# Reading a nanobody's interface with GrlR

A loop valine, contacted by both CDR1 and CDR3 of a 119-residue nanobody, sits at the heart of this site on GrlR, a negative regulator of type III secretion from Maricaulaceae. All structures and binding outcomes here come from computation, not experiment.

Target sequence: MNNGLYIASFRTPLDDAKGVIMIQDQKVMGGDSGMYYVGSVSGPDNDLQVKMVVTNHDPSRLSVFGEFDKFALTLTGKREGDSYVFQGRADAAPSMRFEAVLEKAAD

Starting nanobody: DVQLVESGGGLVQAGGSLRLSCAASGFPFSTYSMYWGRQAPGKGREWVSGIGSDGGVTAYASSVKGRFTISRDNAKNTLYLQMNNLKPEDTALYYCARKDEGGFWLAYWGQGTQVTVSS

The two are predicted to dock like this:
Amino acid sequence: MNNGLYIASFRTPLDDAKGVIMIQDQKVMGGDSGMYYVGSVSGPDNDLQVKMVVTNHDPSRLSVFGEFDKFALTLTGKREGDSYVFQGRADAAPSMRFEAVLEKAAD
Amino acid sequence: DVQLVESGGGLVQAGGSLRLSCAASGFPFSTYSMYWGRQAPGKGREWVSGIGSDGGVTAYASSVKGRFTISRDNAKNTLYLQMNNLKPEDTALYYCARKDEGGFWLAYWGQGTQVTVSS
């Protein structure tokens, strides 16, 4: 997966939102108004795996992501044209399926 | 203006049931996912349950799953929470909520309705 800054569009069964993700040498770092994410990406563009930890950065507030202030997210995905598409699940809440589309915003 | 008004709380013995209601106005209710949260005395707010805009998807906190059922009536702009097999630890002020327009936070809250579960 190419290094750069990406706009991430997330979807869960309940809601959707957007965040920003930086990919640098297989490291994943990013955030949004509610959460920040730290992890890694591996594999070729047709069989990508992302593992990241998502953390609520304001525990005095509740998010649309449910009861968890911190959870591990495992996604699999692939390149589709100029974007990357992913799907997966949180480890602590297997019923919380995540979908994500990453579109490159900058190098 | 977004308005959310909860009702249906009260005093109930452990093992009992209550049904909470939330009357919504000031926004297109049927286009938003809706949520229940609660706050026990001396604690922060806790996420309880969520329901998708058409009612087809529901989610629950692990502590209430199997006991609580969220539902909605979009024709009446009303959100519900059926609470069964209530426990003393369910004692809290219960709020309905909607997310803000651009983010992930539950930002619009009602005044809450008190639920007290006695042993």

Numbering runs sequentially along each chain, not by an antibody scheme. Each mutant is compared with the template, meaning the best design so far.

## CDR2 beside the target's Leu14

Is binding gained or reduced with A59T?

Result: Neither; predicted binding is about unchanged. Ala59 in CDR2 rests against target Leu14, whereas threonine only grazes Leu14 and Met96. Contacts elsewhere come and go with no evident net benefit, so alanine stays.

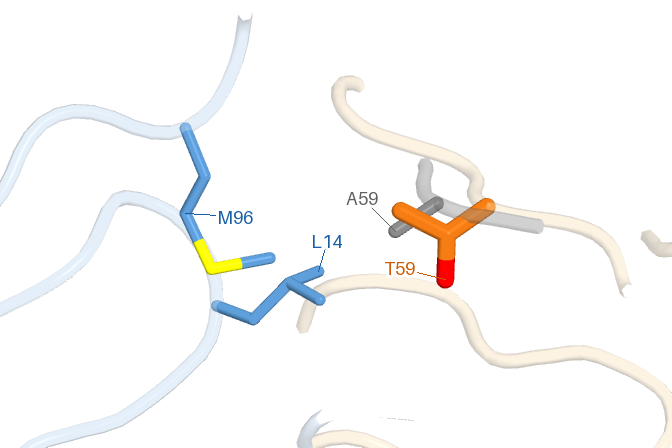
A59T beside target Leu14 and Met96, with the old side chain gray, the new one orange and target residues blue. In every panel, a dashed line is a polar contact in that particular model; the text follows the consensus of the predictions, so the two can differ.

## The middle of CDR3

Claim: the F104T mutant binds better than the template. Agree or disagree?

Result: Disagree; the two are predicted to be about equal. Binder Phe104 lies against target Phe10, Ala17, Asp32, Val64 and Phe65. Threonine gives up packing with Phe10 and Val64 but keeps the backbone hydrogen bond to Val64 and adds a hydrogen bond to Asp32, which may compensate. The template keeps phenylalanine.

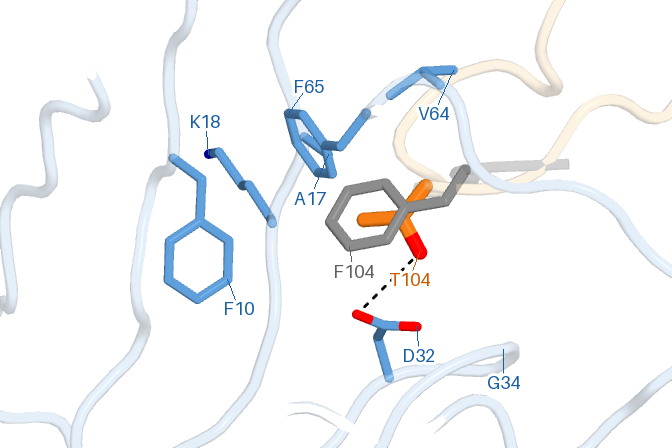
F104T among target Phe10, Ala17, Asp32, Val64 and Phe65.

I'm worried F104G might wreck binding. Should I be?

Result: Yes, binding is predicted to worsen. Glycine preserves the backbone bond to target Val64 but none of the ring's packing, suggesting that backbone pairing alone is not enough in this largely hydrophobic patch.

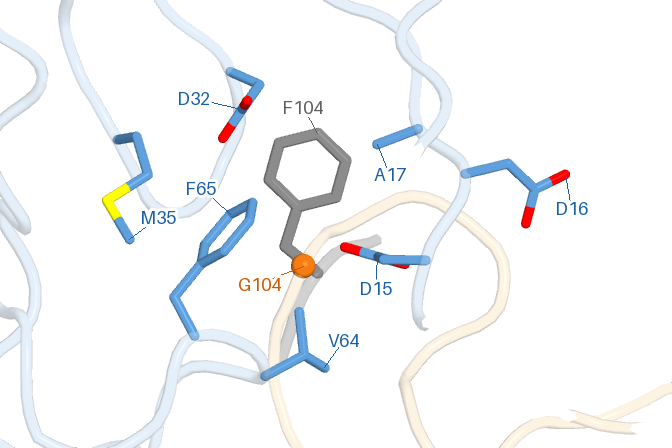
F104G with target Ala17, Asp32, Val64 and Phe65.

Judge the W105P mutant: does binding drop?

Result: Yes, predicted binding drops. Binder Trp105 hydrogen-bonds to the backbone of target Ser33 and spreads over Ser33, Gly34, Asn56, Asp58 and Arg61 through Ser63. Proline meets target Gly34, Met35 and Arg61, and the nanobody shifts position. Its rigid ring, unable to donate a hydrogen bond, may suit this loop poorly.

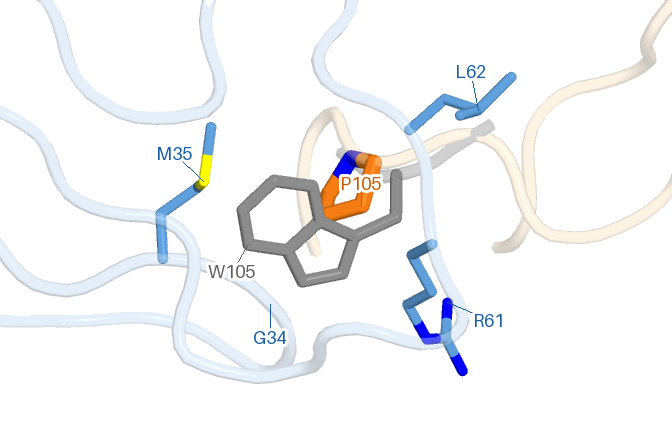
W105P near target Gly34, Met35 and Arg61, with the old binder superimposed on the new pose.

## Around the target's Asp15 and Val64

What does Y35W do to target engagement?

Result: Engagement is predicted to weaken. Tyr35 in CDR1 hydrogen-bonds to target Asp15 and leans on Val64. With tryptophan, no reliable bound arrangement emerges, so there are no new contacts to inspect; the larger ring may simply not fit.

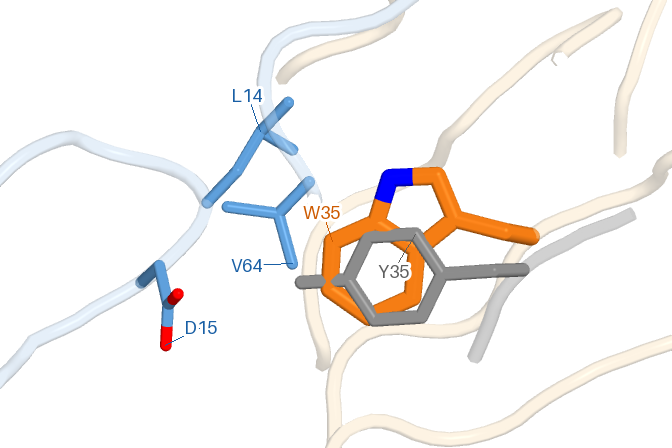
Y35W with target Leu14, Asp15 and Val64.

Is binding gained or reduced with L106D?

Result: Reduced, by prediction. Leu106 in CDR3 pairs its backbone with target Leu62 and nestles against Leu62, Ser63 and Val64. The aspartate mutant cannot be placed with confidence, plausibly because burying a charge beside these hydrophobic side chains is costly.

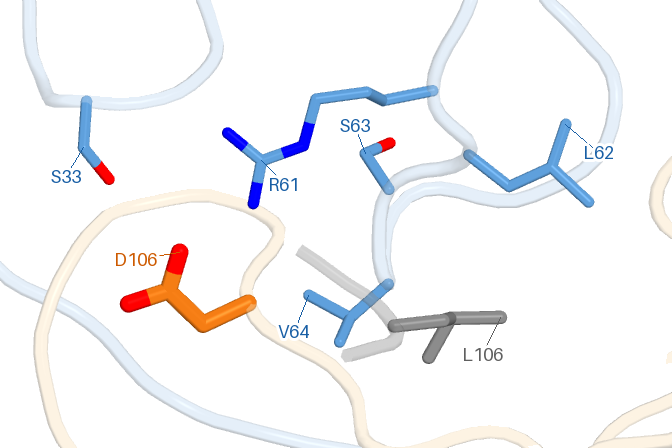
L106D, overlaid on the earlier design's pose, near target Leu62, Ser63 and Val64.

Claim: the Y35F mutant outdoes the template. Agree or disagree?

Result: Disagree; it is predicted to bind worse. Phenylalanine still touches target Val64 but lacks the hydroxyl that bonds to Asp15. Binder Lys99 gains a salt bridge to that aspartate while leaving target Val64, apparently an inadequate exchange.

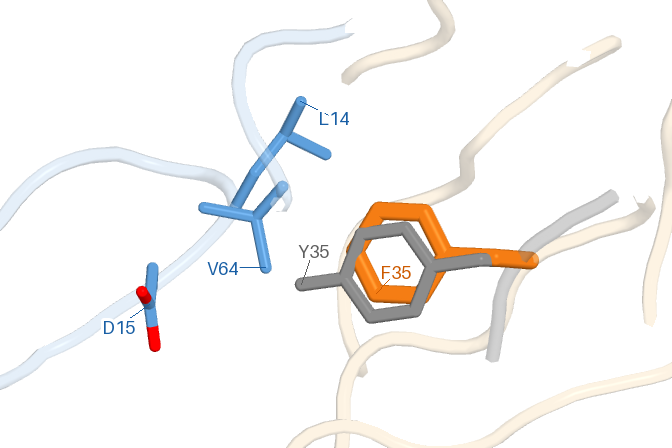
Y35F beside target Leu14, Asp15 and Val64.

Should I worry that Y35H will hurt binding?

Result: Yes, computed binding worsens. Histidine keeps both the hydrogen bond to target Asp15 and the contact with Val64, so those contacts alone do not explain the loss. Binder Lys99 again leaves target Val64, hinting that tyrosine's exact reach helps position its neighbors.

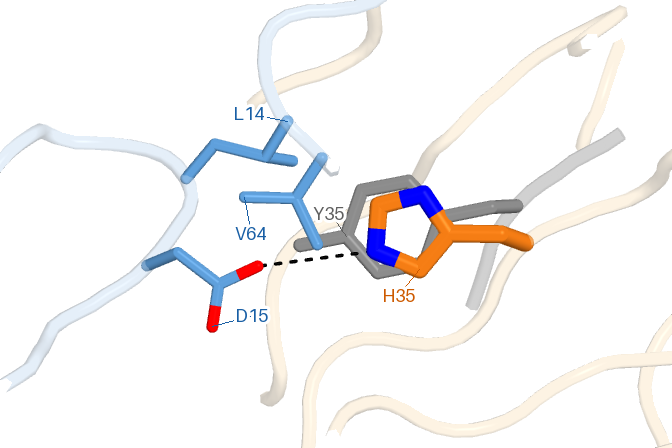
Y35H beside target Leu14, Asp15 and Val64.

## CDR3 near the target's Arg61

Judge the W105Q mutant: does binding drop?

Result: No, predicted binding climbs, and this mutant becomes the template. Glutamine trades tryptophan's broad coverage for hydrogen bonds to target Asp58 and Arg61, still lying against the arginine. A flexible amide probably suits these charged residues better than a bulky ring.

The rest of CDR3 may contribute too. Binder Lys99 now bonds to the backbone of target Asp16, binder Asp100 to target Ser33, and the backbone of binder Gly102 to that of target Lys18.

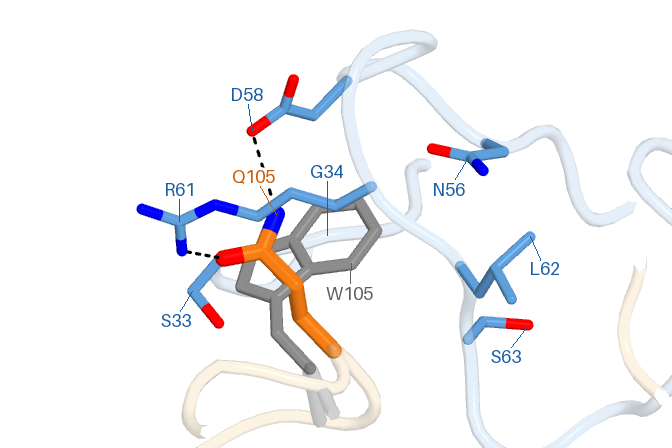
W105Q among target Ser33, Asn56, Asp58 and Arg61.

What does G103E do to target engagement?

Result: Modelled engagement weakens. Binder Gly103 only skims the target, while glutamate adds a hydrogen bond to target Ser33 and a salt bridge to Arg61. However, binder Asp100 loses its bond to target Ser33, and binder Phe104 comes away from target Met35. The new interactions may cost more than they return.

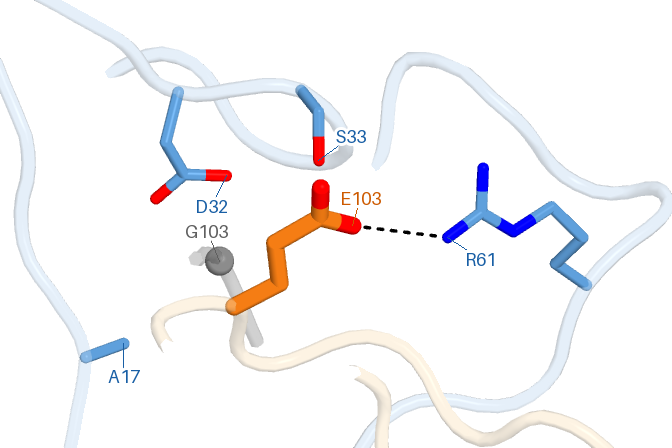
G103E with target Ala17, Asp32, Ser33 and Arg61.

## CDR1 against the target's Leu14 and Asp15

With Gln105 in the template, is binding gained or reduced with Y35F?

Result: Greatly reduced, by prediction. The ring again keeps target Val64 and loses the bond to Asp15. The recently gained hydrogen bonds from binder Asp100 and Gly102 also vanish, which may explain the steeper fall despite new salt bridges elsewhere.

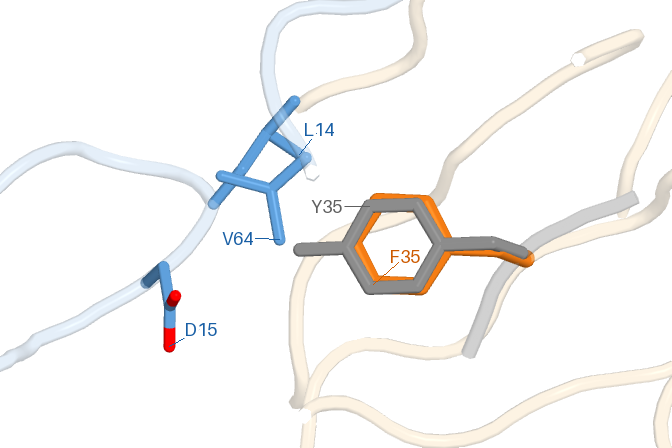
Y35F with target Leu14, Asp15 and Val64.

Claim: the S33L mutant binds better than the template. Agree or disagree?

Result: Disagree; it is expected to bind far worse. The binder's Ser33 hydrogen-bonds to the backbone of target Leu14. Leucine's side chain cannot do so and probably crowds this close approach; no dependable complex emerges.

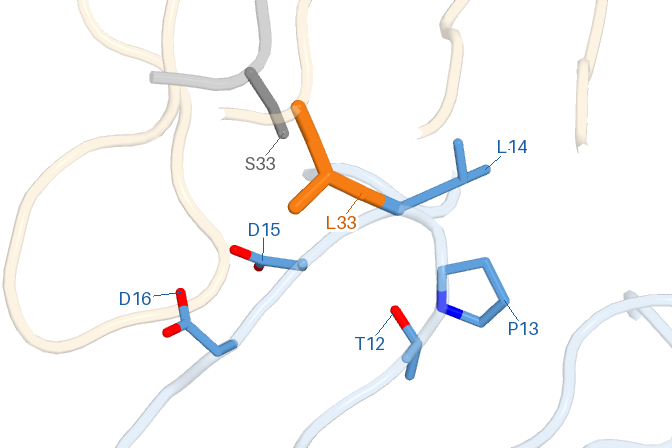
Binder substitution S33L beside target Thr12 through Asp16.

## CDR3 and CDR2 across the site

I'm worried F104G might wreck binding in the Gln105 template. Should I be?

Result: Yes, binding is predicted to worsen sharply. Here binder Phe104 touches target Phe10, Ala17, Met35, Val64 and Phe65, all nonpolar. Without the ring, the nanobody has no convincing placement, consistent with the loss of a hydrophobic anchor.

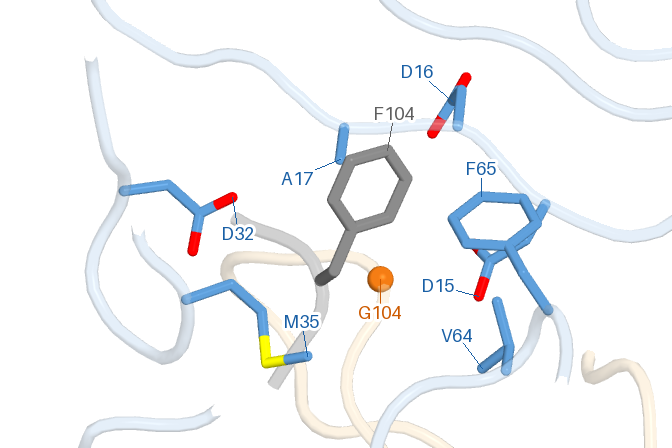
F104G among target Ala17, Met35, Val64 and Phe65.

Judge the G52S mutant: does binding drop?

Result: No, computed binding climbs, and the substitution joins W105Q in the template. Gly52 in CDR2 merely brushes target Leu14, and serine lightly meets Pro13 and Leu14, which explains little. The benefit may be indirect: binder Tyr35 now rests on target Leu14, and binder Phe104 gains packing and a backbone hydrogen bond with target Asp32.

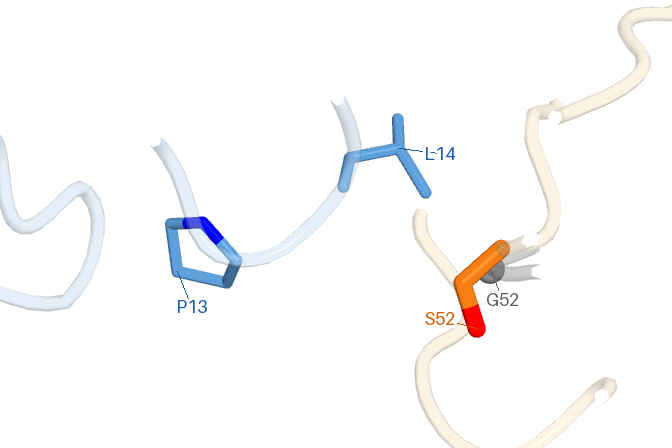
G52S beside target Pro13 and Leu14.

With Ser52 also in the template, what does F104G do to engagement?

Result: Predicted engagement is much weaker. Glycine's backbone bonds to target Val64 and Asp15, but all the ring's packing disappears. Binder Tyr35 also loses its bond to target Asp15 and its packing against Leu14, so the disturbance seems to reach CDR1.

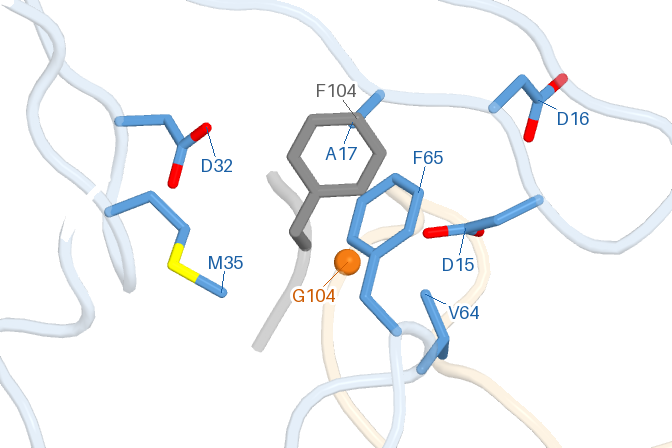
F104G with target Asp15, Asp32, Met35, Val64 and Phe65.

Is binding gained or reduced with F104S?

Result: Heavily reduced, in the model. Serine hydrogen-bonds to target Asp32, as threonine does in the starting design, and retains the backbone bond to Val64. Its packing, however, shrinks to target Phe65 alone. The polar bond apparently cannot make up for so much uncovered surface.

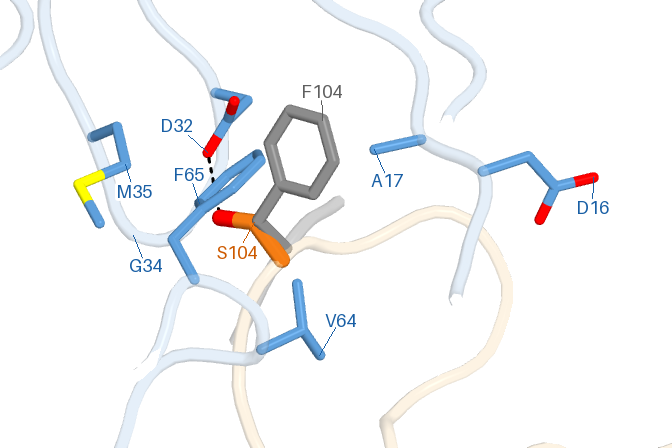
F104S with target Ala17, Asp32, Val64 and Phe65.

Claim: the F104V mutant improves on the template. Agree or disagree?

Result: Disagree; it is predicted to bind worse, though the loss is smaller than with serine or glycine in this template. Valine stays against target Asp32, Val64 and Phe65 but falls short of Phe10, Ala17 and Met35. Partial coverage seems to preserve part of the ring's contribution.

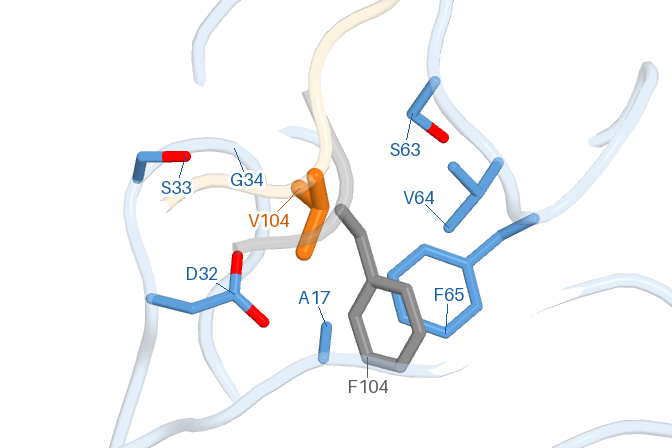
F104V among target Ala17, Asp32, Ser33, Val64 and Phe65.

Should I worry that S53R will hurt binding?

Result: No, it is predicted to enhance binding, and the substitution is kept. Ser53 in CDR2 has no lasting contact with the target, whereas arginine's long, positive side chain forms a salt bridge with target Asp16. That pairing probably underlies the gain, though binder Phe104 also adds a backbone hydrogen bond to target Ser33.

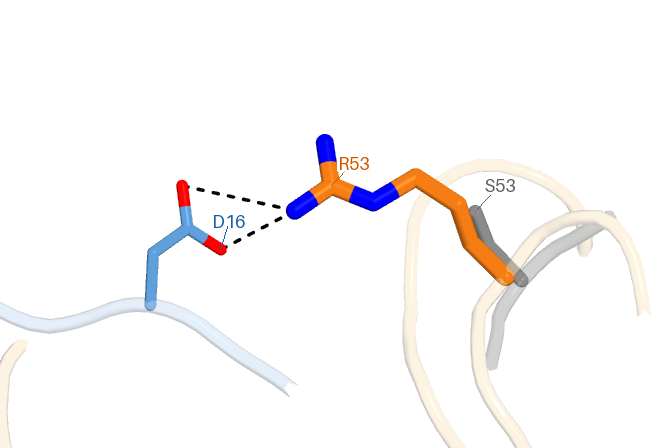
S53R with target Asp16.

## The whole interface

The best design combines G52S, S53R and W105Q. It is predicted to bind far better than the starting nanobody, with a confidently modelled interface.

Final nanobody: DVQLVESGGGLVQAGGSLRLSCAASGFPFSTYSMYWGRQAPGKGREWVSGISRDGGVTAYASSVKGRFTISRDNAKNTLYLQMNNLKPEDTALYYCARKDEGGFQLAYWGQGTQVTVSS

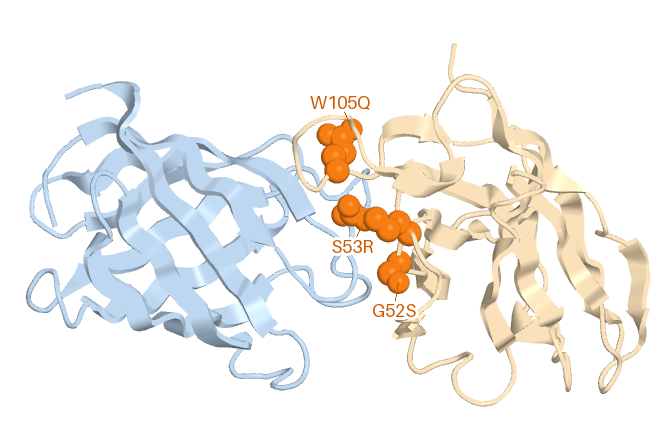
The final complex, with the target pale blue, the binder pale orange and the side chains changed from the start as orange spheres.

What does this target want from a binder?

The predictions favor a hydrophobic center in CDR3. Binder Phe104 covers the patch around target Phe10, Met35, Val64 and Phe65, binder Leu106 lies along target Leu62 through Val64, and both pair backbones with the target. Threonine matches phenylalanine at position 104 in the starting design but is untested in later templates.

Around that center, they favor polar side chains of suitable length. In CDR1, these are a small serine at 33 for the backbone of target Leu14, and tyrosine at 35 to span target Asp15 and Val64. In CDR2, they are serine at 52 beside target Leu14, and arginine at 53 to reach target Asp16. In CDR3, glutamine at 105 suits target Arg61.

The predictions disfavor glycine, serine or valine at binder position 104, proline at 105, acidic replacements at 103 or 106, leucine at 33 and other aromatic rings at 35. A new hydrogen bond or salt bridge appears most useful when it leaves the central packing and its neighboring bonds in place.